A tryptophan on a helical stretch of the target, an FeS cluster biogenesis domain-containing protein from Listeriaceae, marks the site where this nanobody (VHH) sits. All structures and binding effects described here are predicted by computation, and none has been measured in a laboratory.

Target sequence: MNLTFTPAAIRRIELLRGYLPGRLHLDYSTEGCVCENSGIFRLRLVTEPTSEDIEFTSNLGPILIKKWTAVFLEEALTIDFNPKTTALILKSTGQYYNQNLLFADTAGNFIYPNIT

Starting nanobody: EVQLVESGGGLVQPGGSLRLSCAASRFSIYDYYLYWVRQAPGKGLEWVSEIEAGSGITKYPDSVKGRFTISRDNAKNTLYLQMNSLRPEDTAVYYCAAVLVSPIGTGLEDVAAYRGQGTLVTVSS

In silico complex, binder last:
């Protein structure tokens, strides 16, 4: 498994995280409101890996993922940035996994610079 | 080549039970982390059970804990999911999955991950 961040995605991620500490986790969140279960991929900062996590290769160093989510991902992935929508994108050659890939801090709060 | 084939899906009434099977070929399920993962129509993926590689320790999310039981038969190389007290919200395509985590040296890990094509479970009166 290998994840490549495009230069535009790297710049966006650095802008969003600033000085926030933690390791990058490619997270499949099943967090929903009480009204629905809406699983999506997101980037998240985490303080430590858990026993459910594995490391995989990226051009930003090792990235964390839970073992069970690996079965739903292709071998080569790209995180890109769409300047028209200002959204991060998780994709492969054959499909888009998430065209609005959100980024969350260690508390699980989404990170939005200069928004609102 | 590795294959996982689910079976046992179908239509069942609320409160009913169903047992899913997942036959594995060309690898030993003992060495793999084993999962059942479901996807309800129009919804995201939800893991619903895990067996840890080797040890066989099982784990469940709160949504199914006490109703679902994952098990394996290493001699038959088959994974099972016993589903009891079924509810309409359990309607989904159920996938079995197997994950092998292998060291590749220098502390890095490689992942071999496989899943079946799924079996449909419909819970409806």
């Amino acid at each position: 498994m290998n994840l490549t961040f495009t230069p535009a995605a790297i710049r966006r991620i650095e802008l969003l995280r600033g000085y926030l500490p933690g390791r990058l986790h490619l997270d499949y969140s099943t967090e929903g409101c009480v009204c629905e279960n809406s699983g999506i991929f997101r980037l998240r900062l985490v303080t430590e890996p858990t026993s459910e996590d594995i490391e995989f290769t990226s051009n930003l160093g090792p990235i964390l993922i839970k073992k069970w989510t690996a079965v739903f991902l292709e071998e080569a992935l790209t995180i890109d940035f769409n300047p028209k929508t200002t959204a991060l994108i998780l994709k492969s050659t054959g499909q888009y996994y998430n065209q609005n890939l959100l980024f969350a801090d260690t508390a699980g709060n989404f990170i939005y610079p200069n928004i609102t | 080549e590795v294959q996982l084939v689910e079976s046992g899906g179908g239509l069942v009434q609320p409160g009913g039970s169903l047992r899913l099977s997942c036959a594995a070929s060309r690898f030993s399920i003992y060495d793999y982390y084993l999962y059942w993962v479901r996807q309800a129509p129009g919804k995201g993926l939800e893991w619903v059970s895990e067996i840890e590689a080797g040890s066989g320790i099982t784990k469940y999310p709160d949504s199914v804990k006490g109703r679902f039981t994952i098990s394996r038969d290493n001699a038959k190389n088959t994974l099972y999911l016993q589903m009891n007290s079924l509810r309409p919200e359990d309607t989904a395509v159920y996938y079995c999955a197997a994950v092998l985590v292998s060291p590749i040296g220098t502390g890095l890990e490689d992942v071999a991950a496989y899943r079946g094509q799924g079996t449909l479970v419909t819970v409806s009166s």

Numbering runs sequentially along each chain, without an antibody scheme. The tryptophan is target Trp68, which forms a hydrophobic patch with Val71 and Phe72, next to Lys67. The binder covers the patch with Tyr35, Ala97, Ala113 and the framework residues Val37, Leu45, Trp47 and Arg115. Each mutant is made from the running best, initially this starting design, and compared with it.

Problem: Categorise the predicted effect of A97I: affinity-enhancing, affinity-reducing or affinity-neutral?

Solution: About affinity-neutral, so the running best stays. Binder Ala97, in CDR3, rests against target Val71, and isoleucine does the same. Elsewhere, gains such as a hydrogen bond from binder Lys59 to target Ser51 may offset losses such as binder Arg115's hold on target Val71.

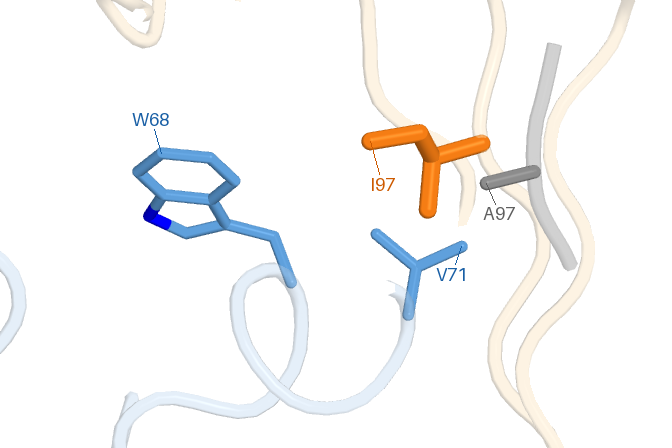
A97I beside target Trp68 and Val71, with the old side chain gray, the new one orange and target residues blue. These views use one predicted model apiece and draw its polar contacts as dashes; the text counts only contacts that most of the models share.

Problem: Is the Y35W mutant predicted to bind the target more tightly than the running best?

Solution: No, predicted binding is weaker. Binder Tyr35, in CDR1, lies against target Trp68, whereas the tryptophan mutant cannot be placed reliably. The larger double ring may not fit there. Tyrosine stays.

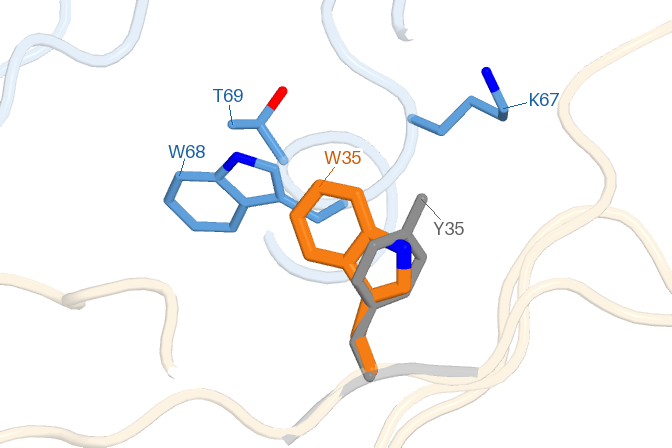
Y35W laid onto the earlier design's pose, with target Lys67, Trp68 and Thr69.

Problem: Give a verdict on A97L: tighter, looser or the same predicted binding?

Solution: About the same, and alanine stays. Leucine keeps the contact with target Val71 and also reaches Trp68. However, binder Val37 leaves target Phe72, binder Leu45 stops nestling against target Tyr28, and binder Arg115 loses its hydrogen bond. The extra bulk appears to trade one contact for another.

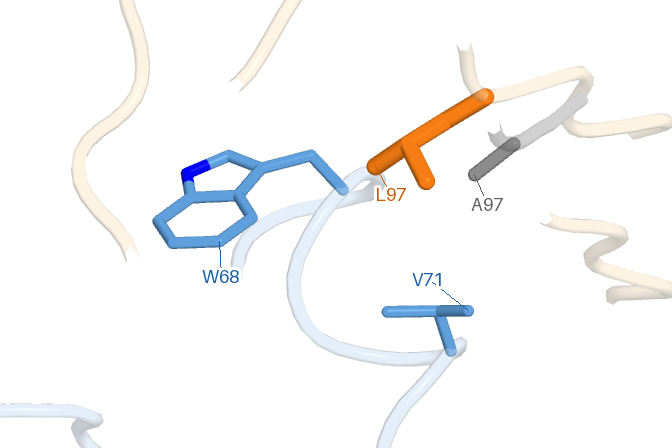
A97L with target Trp68 and Val71.

Problem: How is predicted binding affected by L108E+D110L?

Solution: Positively, by a large margin, and this mutant becomes the running best. In the binder's CDR3, Leu108 has no steady partner and Asp110 only grazes target Met1. The new Glu108 forms a salt bridge with target Lys67, while Leu110 settles against target Met1, Ile54 and Phe56. Both make backbone-to-backbone hydrogen bonds with target Glu55, and binder Val111 gives up target Ile54. Matching charge to charge and hydrocarbon to a hydrophobic surface plausibly anchors the loop along the target's strand, though neither substitution can be credited alone.

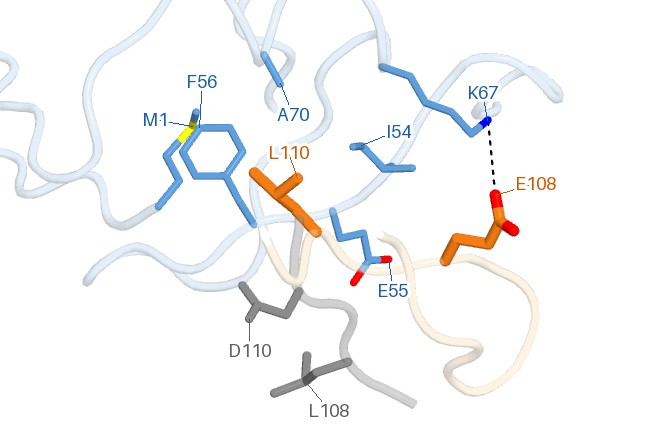
L108E+D110L with target Met1, Ile54, Glu55, Phe56 and Lys67.

Problem: Is Y33N+I104H expected to be affinity-enhancing, affinity-reducing or affinity-neutral?

Solution: Strongly affinity-reducing in the prediction, so neither is kept. Binder Tyr33 leans on target Lys67, and binder Ile104 on target Glu55. Asparagine and histidine hardly reach those partners. Lost packing is the likely cause, but this pair cannot show how the cost divides.

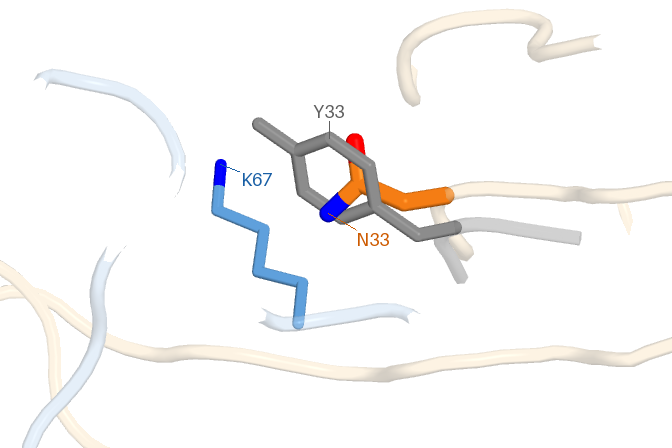
Y33N with target Lys67.

Problem: Does the E109R+L110R mutant bind more tightly than the running best, as modelled?

Solution: No, modelled binding is weaker, and the pair is dropped. Binder position 109 only brushes target Glu55 with either side chain. Arg110 finds a salt bridge with target Glu75 and hydrogen bonds to the backbone of target Ala70 and Leu73, but abandons leucine's hydrophobic contacts and its backbone bond to Glu55. The new polar contacts seem not to repay that loss.

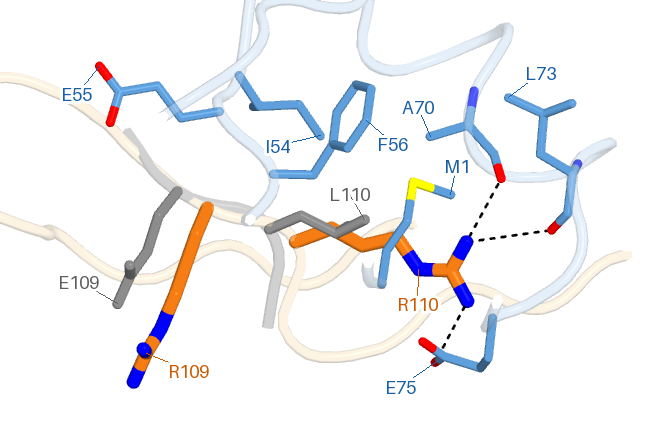
E109R+L110R with target Met1, Ile54, Glu55, Ala70, Leu73 and Glu75.

Problem: What is the computed verdict on V99Y: tighter, looser or the same?

Solution: Much looser in the computation, so valine stays. In the running best, binder Val99 of CDR3 lightly touches target Ile54, Lys67 and Val71. With tyrosine, no dependable binding arrangement emerges, suggesting that light contact does not mean there is room for a ring.

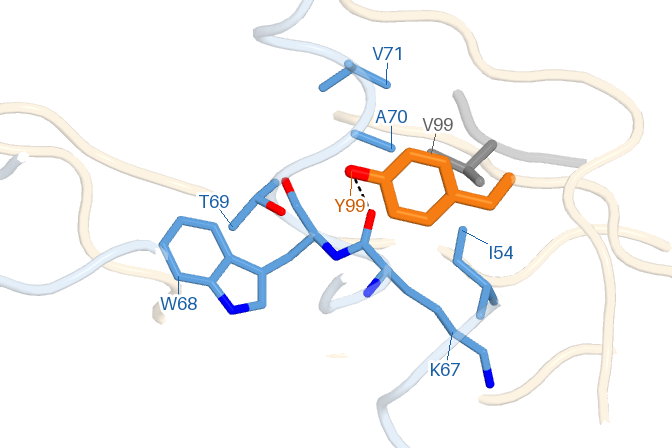
V99Y with target Ile54, Lys67, Trp68 and Val71.

Problem: How does Y33Q affect predicted binding?

Solution: Very negatively, and tyrosine stays. The ring of binder Tyr33, in CDR1, lies against target Lys67, which glutamine scarcely touches. A broad aromatic face probably supports lysine's long hydrocarbon stem better than a flexible amide can. A substitution at position 33 alone is thus enough for a large predicted loss.

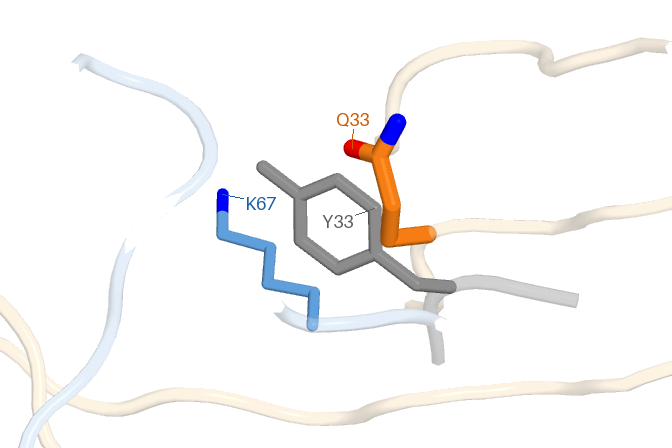
Y33Q with target Lys67.

Problem: Categorise A98V as modelled: affinity-enhancing, affinity-reducing or affinity-neutral?

Solution: Strongly affinity-reducing as modelled, so it is discarded. Binder Ala98 just grazes target Val71, and valine has no steady target contact. The contacts do not explain so large a loss, although a branched side chain might disturb the base of CDR3.

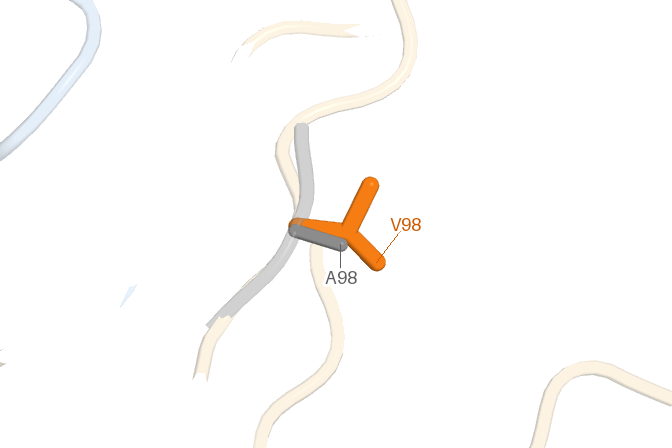
A98V, with no target residue near enough to be drawn.

Problem: Is the L110H mutant expected to hold the target more tightly than the running best?

Solution: No, expected binding is far weaker, and leucine stays. Histidine retains only a faint touch on target Met1, losing Ile54, Phe56 and the backbone bond to Glu55. Binder Val111 returns to target Ile54, but binder Glu108 loses both its backbone bond and its salt bridge. Leu110 therefore appears to hold the neighbouring part of the loop in place.

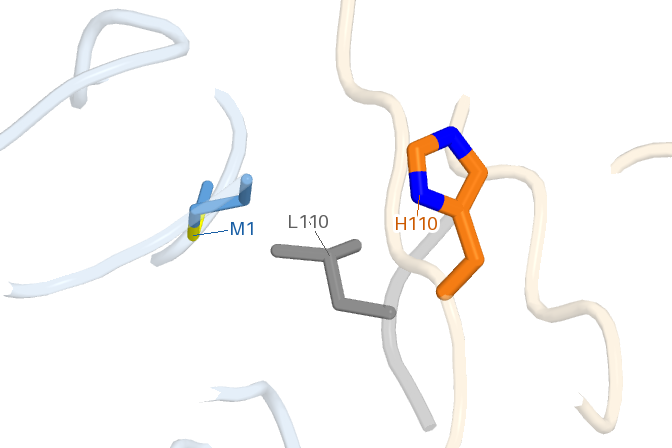
L110H with target Met1, the old binder laid onto the new pose.

Problem: Give a verdict on L110S: is predicted binding tighter, looser or the same?

Solution: Looser, so the running best stands. Small, polar serine makes no lasting contact where leucine meets target Met1, Ile54 and Phe56. Again binder Val111 regains target Ile54 while binder Glu108 lets go of target Glu55 and Lys67. Since serine and histidine share this pattern, a missing hydrophobic anchor is a likelier explanation than crowding.

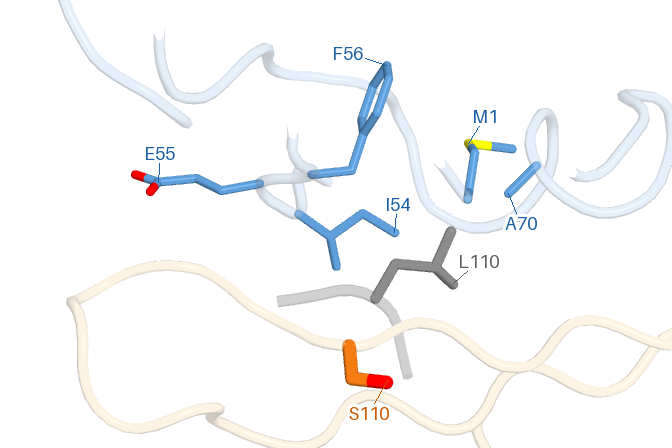
L110S with target Met1, Ile54, Glu55 and Phe56.

Problem: How is computed binding affected by Y35N+L110I?

Solution: Very negatively, and neither is carried forward. In the running best, binder Tyr35 contacts target Lys67 and Trp68, and binder Leu110 sits by target Ile54. The mutant has no trustworthy placement. Asparagine removes an aromatic ring and isoleucine moves a branch closer to the backbone, so either or both could be responsible.

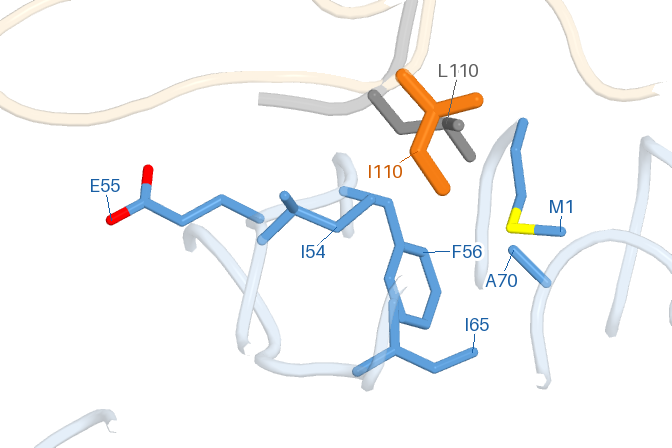
L110I with target Met1, Ile54, Glu55, Phe56 and Ile65.

Problem: Which predicted category fits V99W+L110N: affinity-enhancing, affinity-reducing or affinity-neutral?

Solution: Affinity-reducing, with a large predicted loss, so the pair is dropped. The complex is too uncertain for new contacts to be read. Tryptophan may crowd valine's space near target Lys67 and Val71, while asparagine is a poor chemical match for target Met1, Ile54 and Phe56. Their effects cannot be separated.

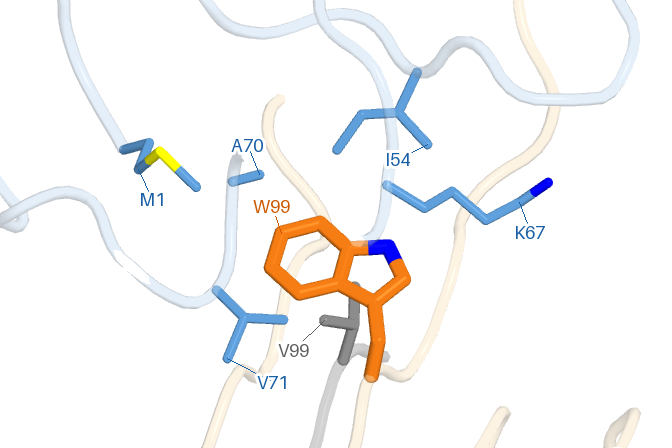
V99W with target Met1, Ile54, Lys67, Ala70 and Val71.

Problem: Is the V99N mutant computed to bind more tightly than the running best?

Solution: No, computed binding is far weaker, and valine stays. Its light contacts with target Ile54, Lys67 and Val71 give way to an uncertain placement. Asparagine is close to valine in size, so bulk alone cannot explain every result here. The position probably needs to be both compact and nonpolar.

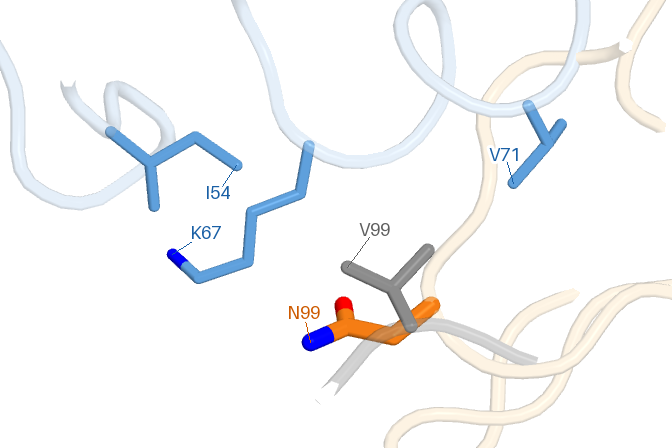
V99N laid onto the earlier design's pose, with target Ile54, Lys67 and Val71.

Problem: What is the verdict on Y33L+Y35F: tighter, looser or the same modelled binding?

Solution: Looser, so both tyrosines remain. Binder Leu33 still meets target Lys67, and binder Phe35 still meets target Lys67 and Trp68. The losses appear elsewhere, as binder Leu110 parts from target Met1 and loses its backbone bond to target Glu55. One or both substitutions may subtly shift how the binder sits.

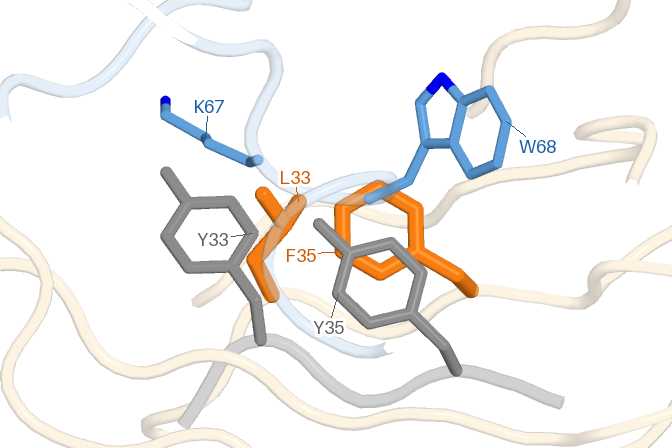
Y33L+Y35F with target Lys67 and Trp68.

Problem: How is predicted binding affected by A97Y?

Solution: Very negatively, and alanine stays. Binder Ala97 fits against target Val71, but the tyrosine mutant cannot be positioned with confidence. Isoleucine and leucine are tolerated here in the starting design, so a long, rigid ring may exceed the available space.

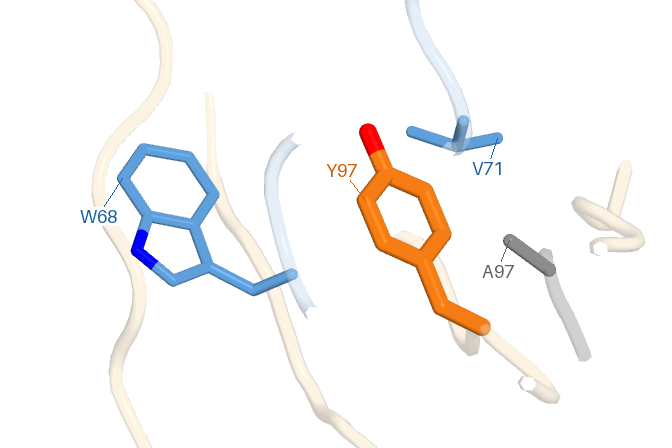
A97Y with target Trp68 and Val71.

Problem: Categorise the computed effect of E109R: affinity-enhancing, affinity-reducing or affinity-neutral?

Solution: Affinity-enhancing in the computation, and this mutant becomes the running best. Binder position 109 only skims target Glu55 before and after, so direct contacts do not explain the gain. Replacing a negative charge with a positive one near that glutamate may help at longer range. The result also points to L110R as the source of the loss in E109R+L110R.

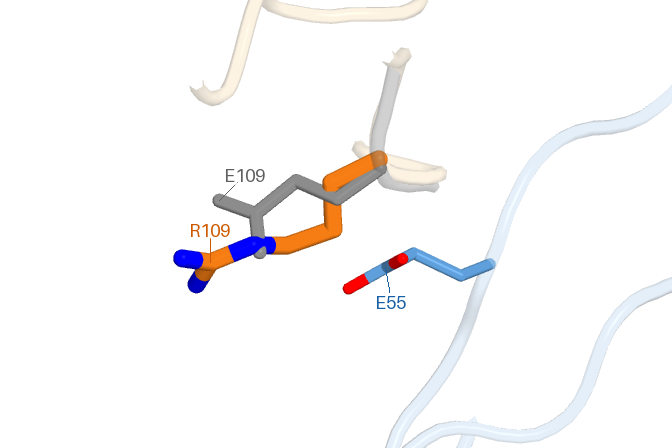
E109R with target Glu55.

Problem: With binder Arg109 in place, is the L110H mutant predicted to bind more tightly than the running best?

Solution: No, predicted binding is far weaker, and leucine stays. Here Leu110 rests against target Met1 and Ile54 and bonds to the backbone of Glu55, whereas histidine has no stable partner. The neighbouring arginine does not seem to relieve the need for a hydrophobic side chain.

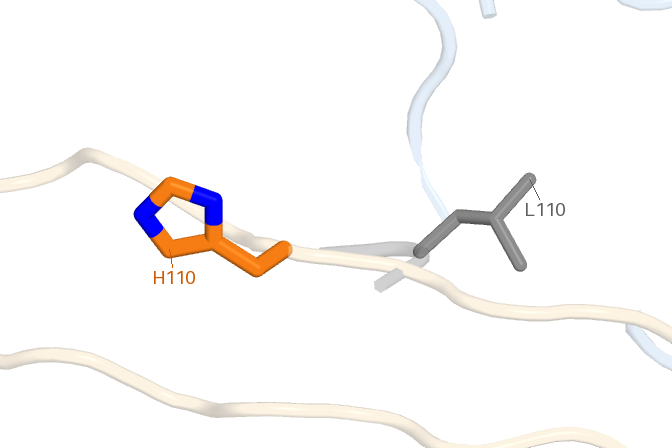
L110H, the old binder laid onto the new pose, with no target residue near enough to be drawn.

The best design overall carries L108E+E109R+D110L. It is predicted to bind far better than the starting nanobody, with moderate confidence in the modelled interface.

Final sequence: EVQLVESGGGLVQPGGSLRLSCAASRFSIYDYYLYWVRQAPGKGLEWVSEIEAGSGITKYPDSVKGRFTISRDNAKNTLYLQMNSLRPEDTAVYYCAAVLVSPIGTGERLVAAYRGQGTLVTVSS

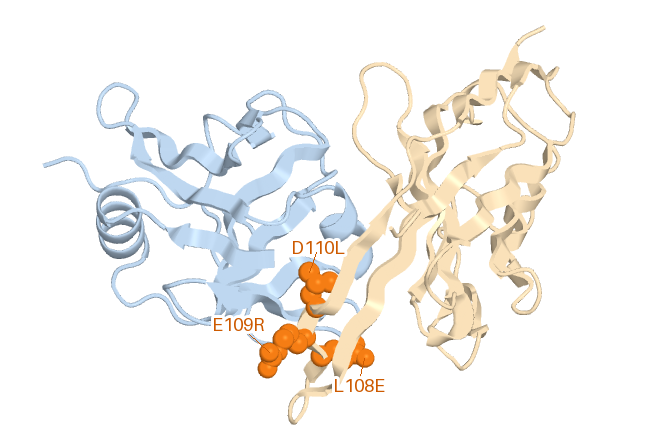
The whole final complex, with the target pale blue, the binder pale orange and the side chains that differ from the start as orange spheres.

Against this target, the predictions favor a binder that covers the helical patch and also fastens CDR3 along the strand at target Ile54 and Glu55. Binder Val37, Leu45, Trp47, Tyr95, Ala113 and Arg115 surround target Trp68, Val71 and Phe72, with hydrogen bonds from Leu45 to target Tyr28 and from Arg115 to the target Val71 backbone. These binder positions are never varied, so their importance is inferred from contacts alone.

Along the strand, the favored binder residues are leucine at 110 for target Met1 and Ile54, glutamate at 108 for target Lys67, and arginine at 109 near target Glu55. Beside the helix, the predictions favor keeping the binder's tyrosines at 33 and 35 and its small nonpolar residues at 97, 98 and 99, with larger aliphatic side chains at 97 bringing no gain. They argue against polar or charged side chains at 110, amides at 33 or 99, tryptophan at 35, valine at 98, and aromatic rings at 97 or 99.